The starting design is a 92-residue minibinder set against a Peptidase M23 from Methylobacteriaceae. Nothing here is measured in a laboratory: the structures and the effects of mutations are all computed.

Target: MESPAGSVRIARRFCAAALVLATQDAGAQAAPCPRRVPVEAPIARPFGIGLRPLSLTPVLHAGVVYVTRPGLTVRALGDGLVASCKAAGRRGSHLWITQRGGLRLRYGPLSTRLRPHAVVQAGAVLGTTLRTPLTLRGLRHGRWVDPLRAACGPVG

Starting design: HELEEIKERILERLSGADSLDELNREIADALQEIMDEDESITQDEILQALAEVLAEEFGYSMTVRREADGEDDDDYDDDNYDHIIITVTPIQ

The binder's second strand pairs with the target's backbone, Asp82 with Ala62, Ile84 with Leu60 and Ile86 with Pro58. Its second helix covers the target's Phe47, Ile49, Leu51 and Leu56, and its acidic residues form salt bridges with surrounding target arginines. Each trial mutates binder residues in the working design, the best so far, which is initially this one.

## Trial 1: Q32L, D75S, I86T

Gln32 packs on the target's Ile49 and hydrogen-bonds to its backbone, Ile86 lies on the target's Pro58, and Asp75 has no steady partner. The variant is predicted to bind far worse and has no reliable placement. Leucine cannot make the side-chain hydrogen bond and threonine offers less nonpolar surface, so either could be responsible.

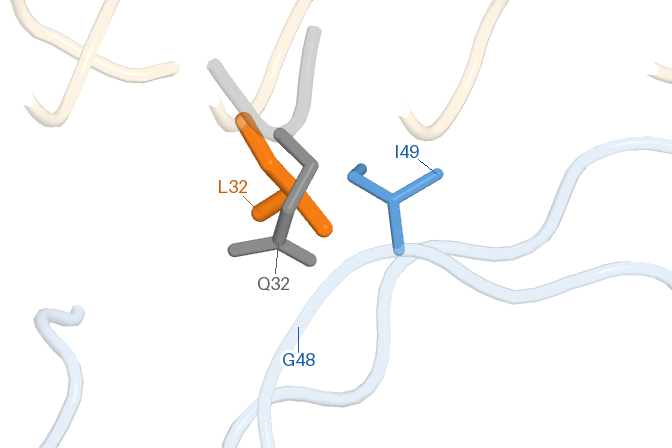
Q32L overlaid on the earlier pose by Gly48 and Ile49, with the old side chain gray, the new one orange and target residues blue. Here and below, any dashes link polar atoms that lie close in one sampled model; only those that persist from model to model count as bonds in the text.

## Trial 2: H83E, I86Q

His83 hydrogen-bonds to the target's Arg45 and rests on Val59, while Ile86 covers Pro58. Computed binding drops sharply, and the pose becomes uncertain. Both replacements are strongly polar, which probably suits this nonpolar stretch of the target poorly.

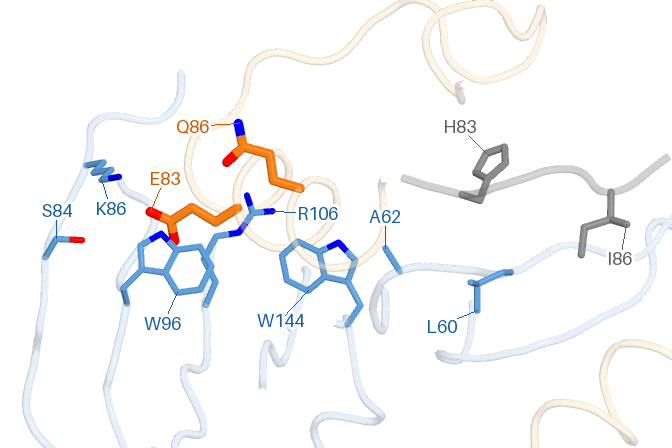
H83E and I86Q overlaid on the earlier pose, with target residues including Leu60, Ala62 and Trp96.

## Trial 3: D75F, D78N

Neither loop aspartate holds a steady contact with the target. The modelled interaction is essentially unchanged, and the starting design stays in place. The new residues find no lasting partner either, although the binder's Asp38 gains a backbone hydrogen bond to the target's Arg143. These positions seem to contribute little.

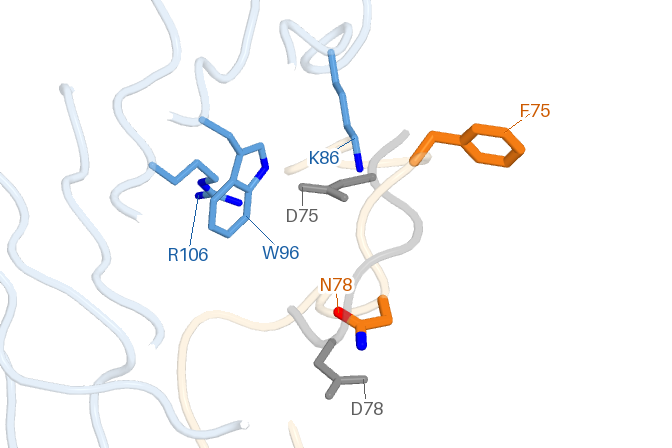
D75F and D78N with the target's Lys86, Trp96 and Arg106.

## Trial 4: R25E, D72K, I86A

Arg25 leans on the target's Leu51, Asp72 on Ala88 and Ile86 on Pro58. Together the mutations are predicted to diminish binding greatly, leaving no dependable pose. Alanine removes most of the side chain that covered the proline, but two simultaneous charge reversals obscure the cause.

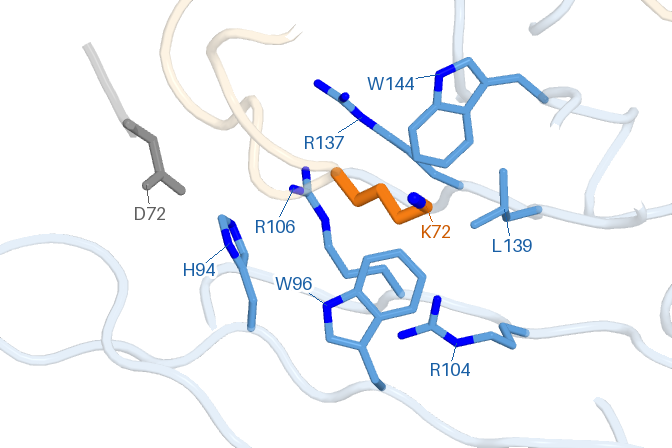
D72K overlaid on the earlier pose, with the target's Arg104, Arg106 and Arg137.

## Trial 5: M35W, D82Y, H83L

Met35 nestles among the target's Phe47, Ile49, Leu60 and Arg143. Asp82 forms a salt bridge with the target's Arg137, and His83 touches Arg45 and Val59. The modelled interaction gets much weaker, with no trustworthy arrangement of the chains. Rigid tryptophan may not fit where flexible methionine does, and the other replacements give up a salt bridge and a hydrogen bond.

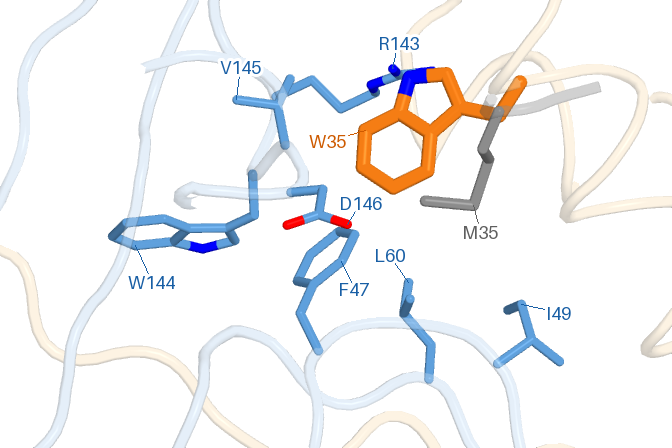
M35W overlaid on the earlier pose among the target's Phe47, Ile49, Leu60 and Arg143.

## Trial 6: I84V, I86E

These isoleucines pair with and pack against the target's Leu60 and Pro58, respectively. Computed binding falls steeply, and the binder's position is unresolved. Every variant so far that replaces Ile86 has ended this way, which suggests that Pro58 needs a sizeable hydrophobic partner, although the position is never changed alone.

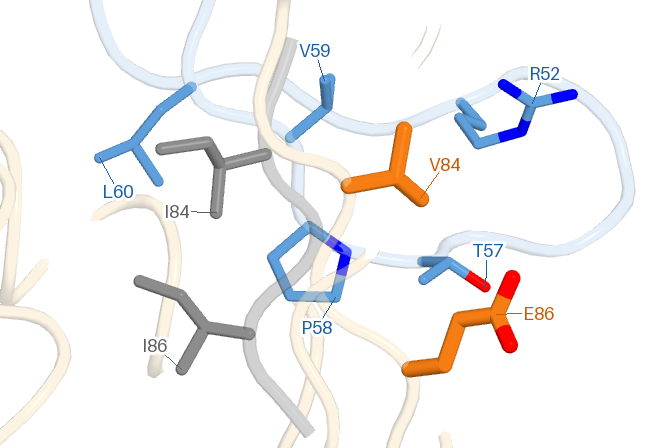
I84V and I86E with the target's Pro58, Val59 and Leu60.

## Trial 7: D38L, Q43T

Asp38 only grazes the target's Arg143, while Gln43 packs against both Arg143 and Leu60. The variant is predicted to bind far better and becomes the working design.

Both new side chains merely brush Arg143, but the pose shifts. The binder's Met35, Ser40 and Ile41 gain packing on the target's Gly48, Arg143 and Phe47, respectively. Meanwhile the binder's Leu31 leaves Ile49, and its Glu67 loses a salt bridge to Arg52. The benefit may come from this reseating, and neither mutation can be credited separately.

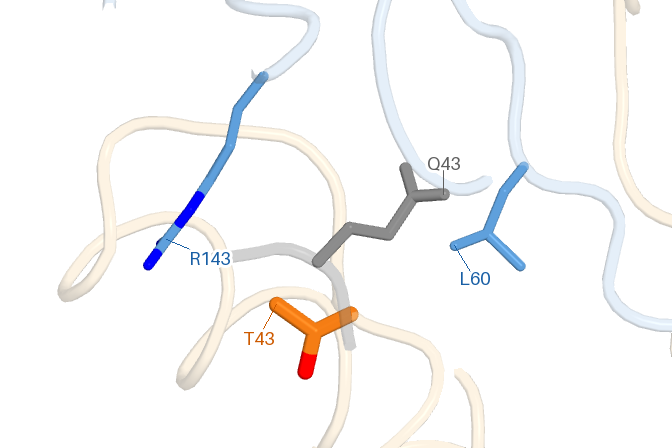
Q43T beside the target's Leu60 and Arg143.

## Trial 8: D73E, N80G, I85L

Asp73 has no steady partner, Asn80 skims the target's Arg106 and Arg137, and Ile85 rests on Arg52 and Val59. The modelled interaction weakens considerably. Leu85 adds a contact with the target's Thr57, but Glu73 and Gly80 hold none, and the binder's Ser40, Ile41 and Thr42 lose packing. Leucine favors strands less than isoleucine does, and glycine may loosen the loop.

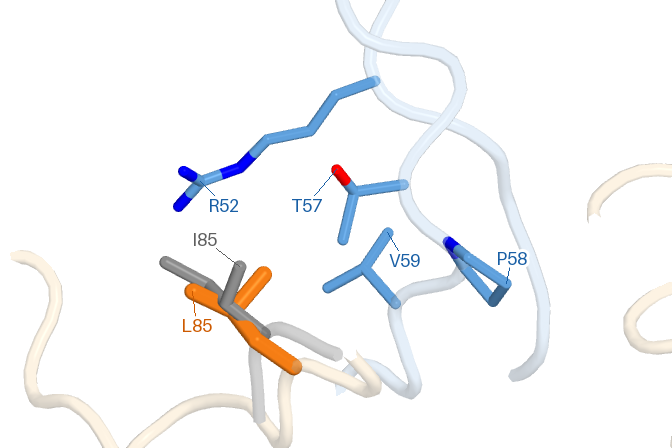
I85L with the target's Arg52, Thr57, Pro58 and Val59.

## Trial 9: Q32N, L38F, Y81W

Gln32 now only packs on the target's Ile49, and Leu38 brushes Arg143. Tyr81 lies against the target's Ala62 and Trp144, with a backbone hydrogen bond to Arg137. Computed binding goes up, and all three mutations are carried forward.

Asn32 hydrogen-bonds to the backbone of Ile49, the backbone of Phe38 bonds to Arg143, and Trp81 keeps tyrosine's contacts while also reaching Leu60. The binder's Leu31 returns to Ile49, and its Met35 trades Gly48 for Phe47. The shorter amide and the broader ring both plausibly improve the fit, though their shares cannot be separated.

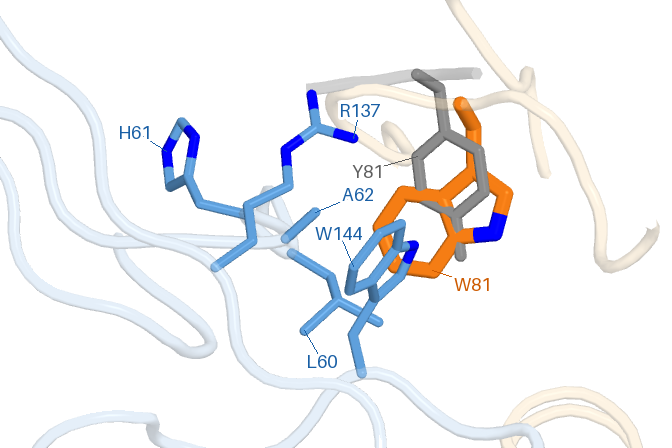
Y81W with the target's Leu60, Ala62, Arg137 and Trp144.

## Trial 10: L47F, D73E, N80G

None of the binder's Leu47, Asp73 and Asn80 touches the target steadily. The combination is predicted to diminish binding markedly and is discarded. The new phenylalanine just reaches the target's Leu60, while the pose moves, Trp81 loses Leu60 and Ile41 loses its hydrogen bond to Arg143. Residues outside the interface may therefore matter by shaping the binder.

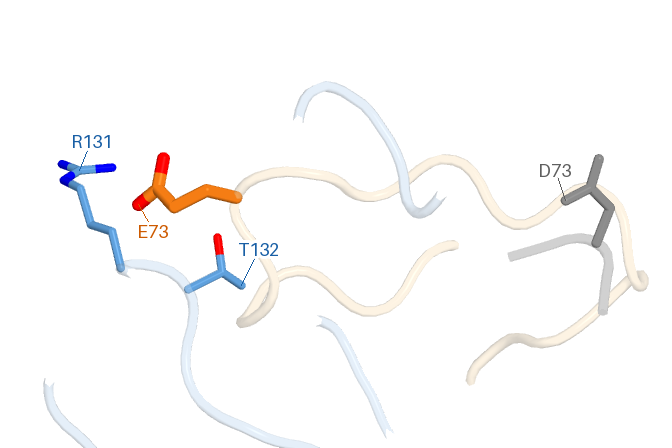
D73E with the target's Arg131 and Thr132, the old binder overlaid on the new pose.

## Trial 11: E39D, H83S, I84V

Glu39 lightly touches the target's Arg140, His141 and Arg143. His83 packs on Val59 and His61, and Ile84 on Leu60. This variant is predicted to bind much worse. Ser83 exchanges packing for a hydrogen bond to His61, Val84 keeps Leu60, and Asp39 grazes only His141. The binder shifts and its Ile41 releases Arg143, perhaps because the smaller strand residues support it less well.

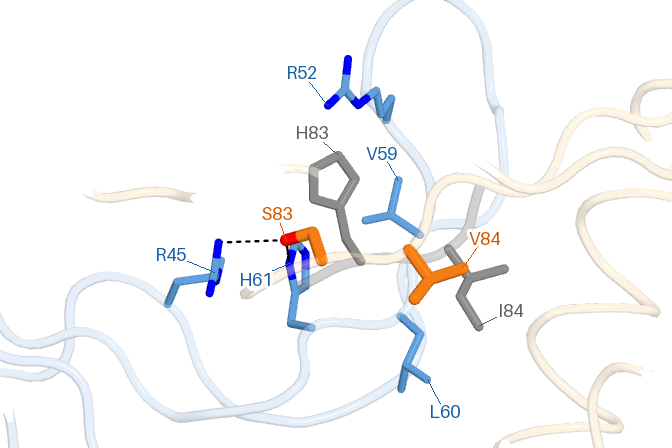
H83S and I84V with the target's Val59, Leu60 and His61.

## Trial 12: N24Q, D82E, I86Q

Asn24 hydrogen-bonds to the backbone of the target's Leu56 and shares Pro58 with Ile86, while Asp82 bridges to Arg137. Computed binding goes down a long way, and no convincing pose emerges. Lengthening Asn24 and Asp82 could misplace their polar groups, but the outcome again accompanies the loss of Ile86.

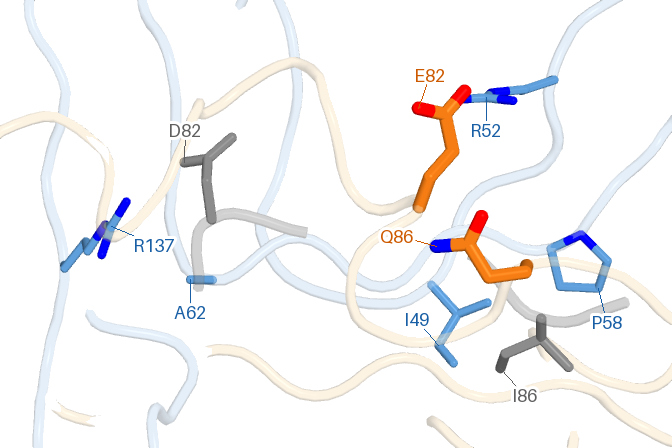
D82E and I86Q overlaid on the earlier pose, with the target's Pro58, Ala62 and Arg137.

## Trial 13: R25E, L31I, D75E

Arg25 packs on the target's Leu51 and Leu31 on Ile49, while Asp75 skims Lys86. The modelled interaction gets far weaker. Glu25 and Ile31 keep those partners, and Glu75 has none. The binder shifts, its Thr43 bonding to the target's Gly142 and Trp144 while its Asn32 loses the hydrogen bond to Ile49. Disturbing the helix's seat probably costs more than the new bonds repay.

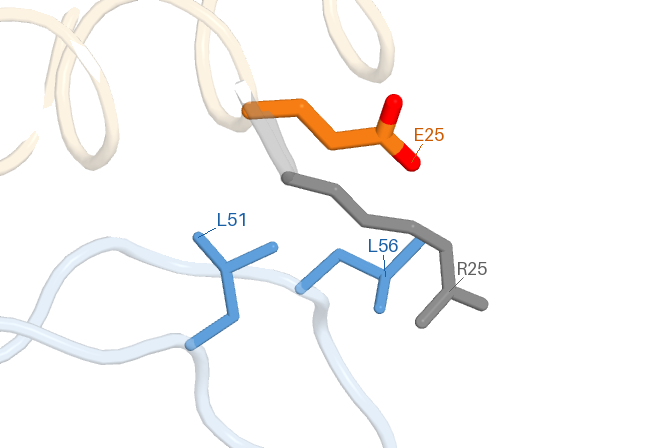
R25E with the target's Leu51 and Leu56.

## Trial 14: E39L, D69E, I84S

Glu39 sits loosely by the target's Arg140, His141 and Arg143, Asp69 grazes Arg137, and Ile84 covers Leu60. Predicted binding declines heavily. Glu69 gains salt bridges to Arg106 and Arg137, but Leu39 has no steady contact, and Ser84 keeps the backbone pairing without packing on Leu60. The added charge pairs seem unable to offset the lost hydrophobic cover.

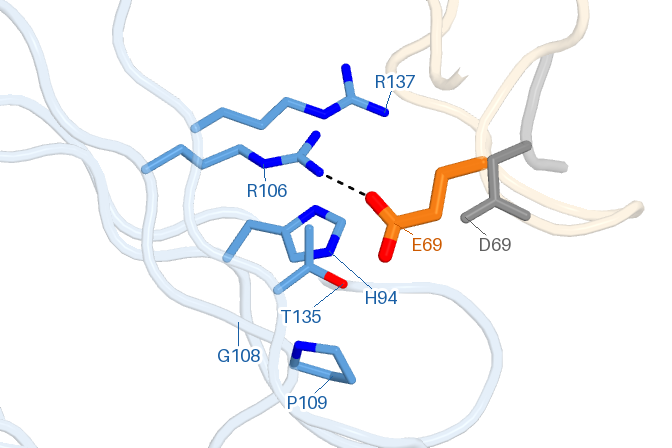
D69E with the target's His94, Arg106 and Arg137.

## Trial 15: D73E, I85L

Asp73 lacks a steady contact, and Ile85 packs on the target's Arg52. The pair is predicted to bind substantially worse. Leu85 adds Thr57 and Glu73 brushes Ala88 and Gly89, but the pose shifts, parting the binder's Trp81 from Leu60 and its Ile41 from Arg143. D73E also appears in trials 8 and 10, so the leucine cannot be singled out, and the contacts do not explain why D73E would be harmful.

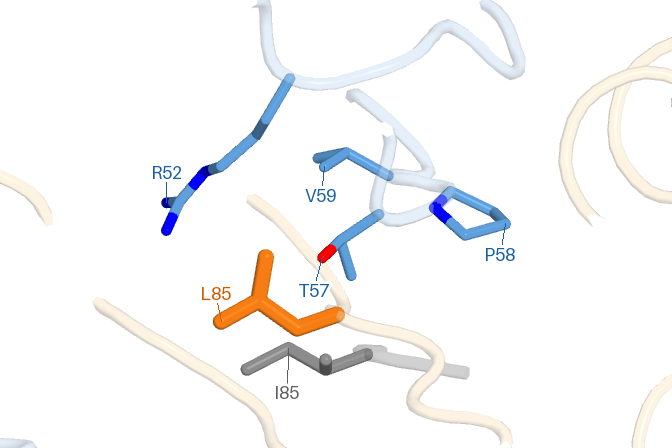
I85L beside the target's Arg52, Thr57, Pro58 and Val59.

## Trial 16: A28S, I84T

Ala28 fits against the target's Ile49 and Leu51, and Ile84 against Leu60. Computed binding goes down sharply. Ser28 replaces packing on Ile49 with a hydrogen bond to its backbone. Thr84 keeps the strand pairing, but both it and Trp81 lose their packing on Leu60. As in trial 14, uncovering that leucine is a likely cost.

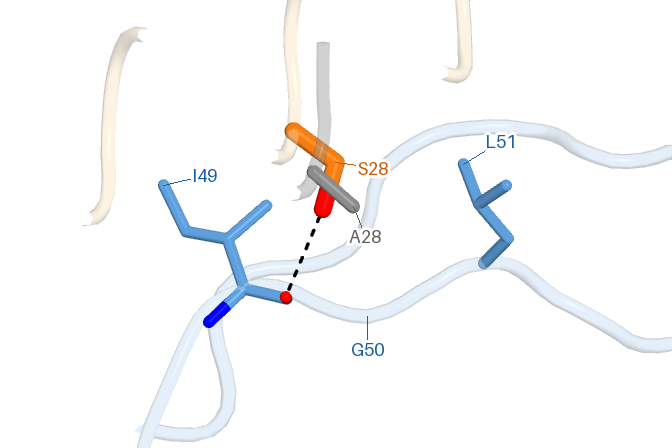
A28S with the target's Ile49, Gly50 and Leu51.

## What the target asks of a binder

The best design comes from trial 9 and carries Q32N, D38F, Q43T and Y81W. It is predicted to bind far better than the start, with a confidently modelled interface.

Final design: HELEEIKERILERLSGADSLDELNREIADALNEIMDEFESITTDEILQALAEVLAEEFGYSMTVRREADGEDDDDYDDDNWDHIIITVTPIQ

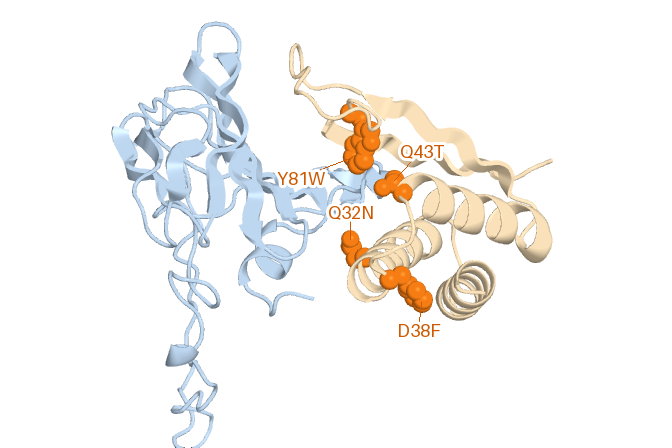
The final complex, with the target pale blue, the binder pale orange and side chains that differ from the start as orange spheres.

Because mutations come in groups, the preferences at single positions are inferences. The predictions favor a binder strand that pairs with the target from Pro58 to Ala62 and covers it with substantial side chains: isoleucines at 84 and 86, His83 on Val59 and His61, and a broad aromatic at 81 spanning Leu60, Ala62 and Trp144. On the binder's helix they favor small Ala28, hydrophobic Leu31 and flexible Met35 over the target's Leu51, Ile49 and Phe47, with short amides at 24 and 32 bonding to exposed backbone. At the rim, the binder's Asp36 and Asp82 meet Arg149 and Arg137, and the loop framed by Phe38 and Thr43 offers its backbone to Arg143.

The predictions disfavor smaller or polar residues at binder positions 84 and 86, and trading nonpolar packing for extra hydrogen bonds or salt bridges. Even chemically conservative changes call for caution, since several accompany a shifted pose and much weaker computed binding.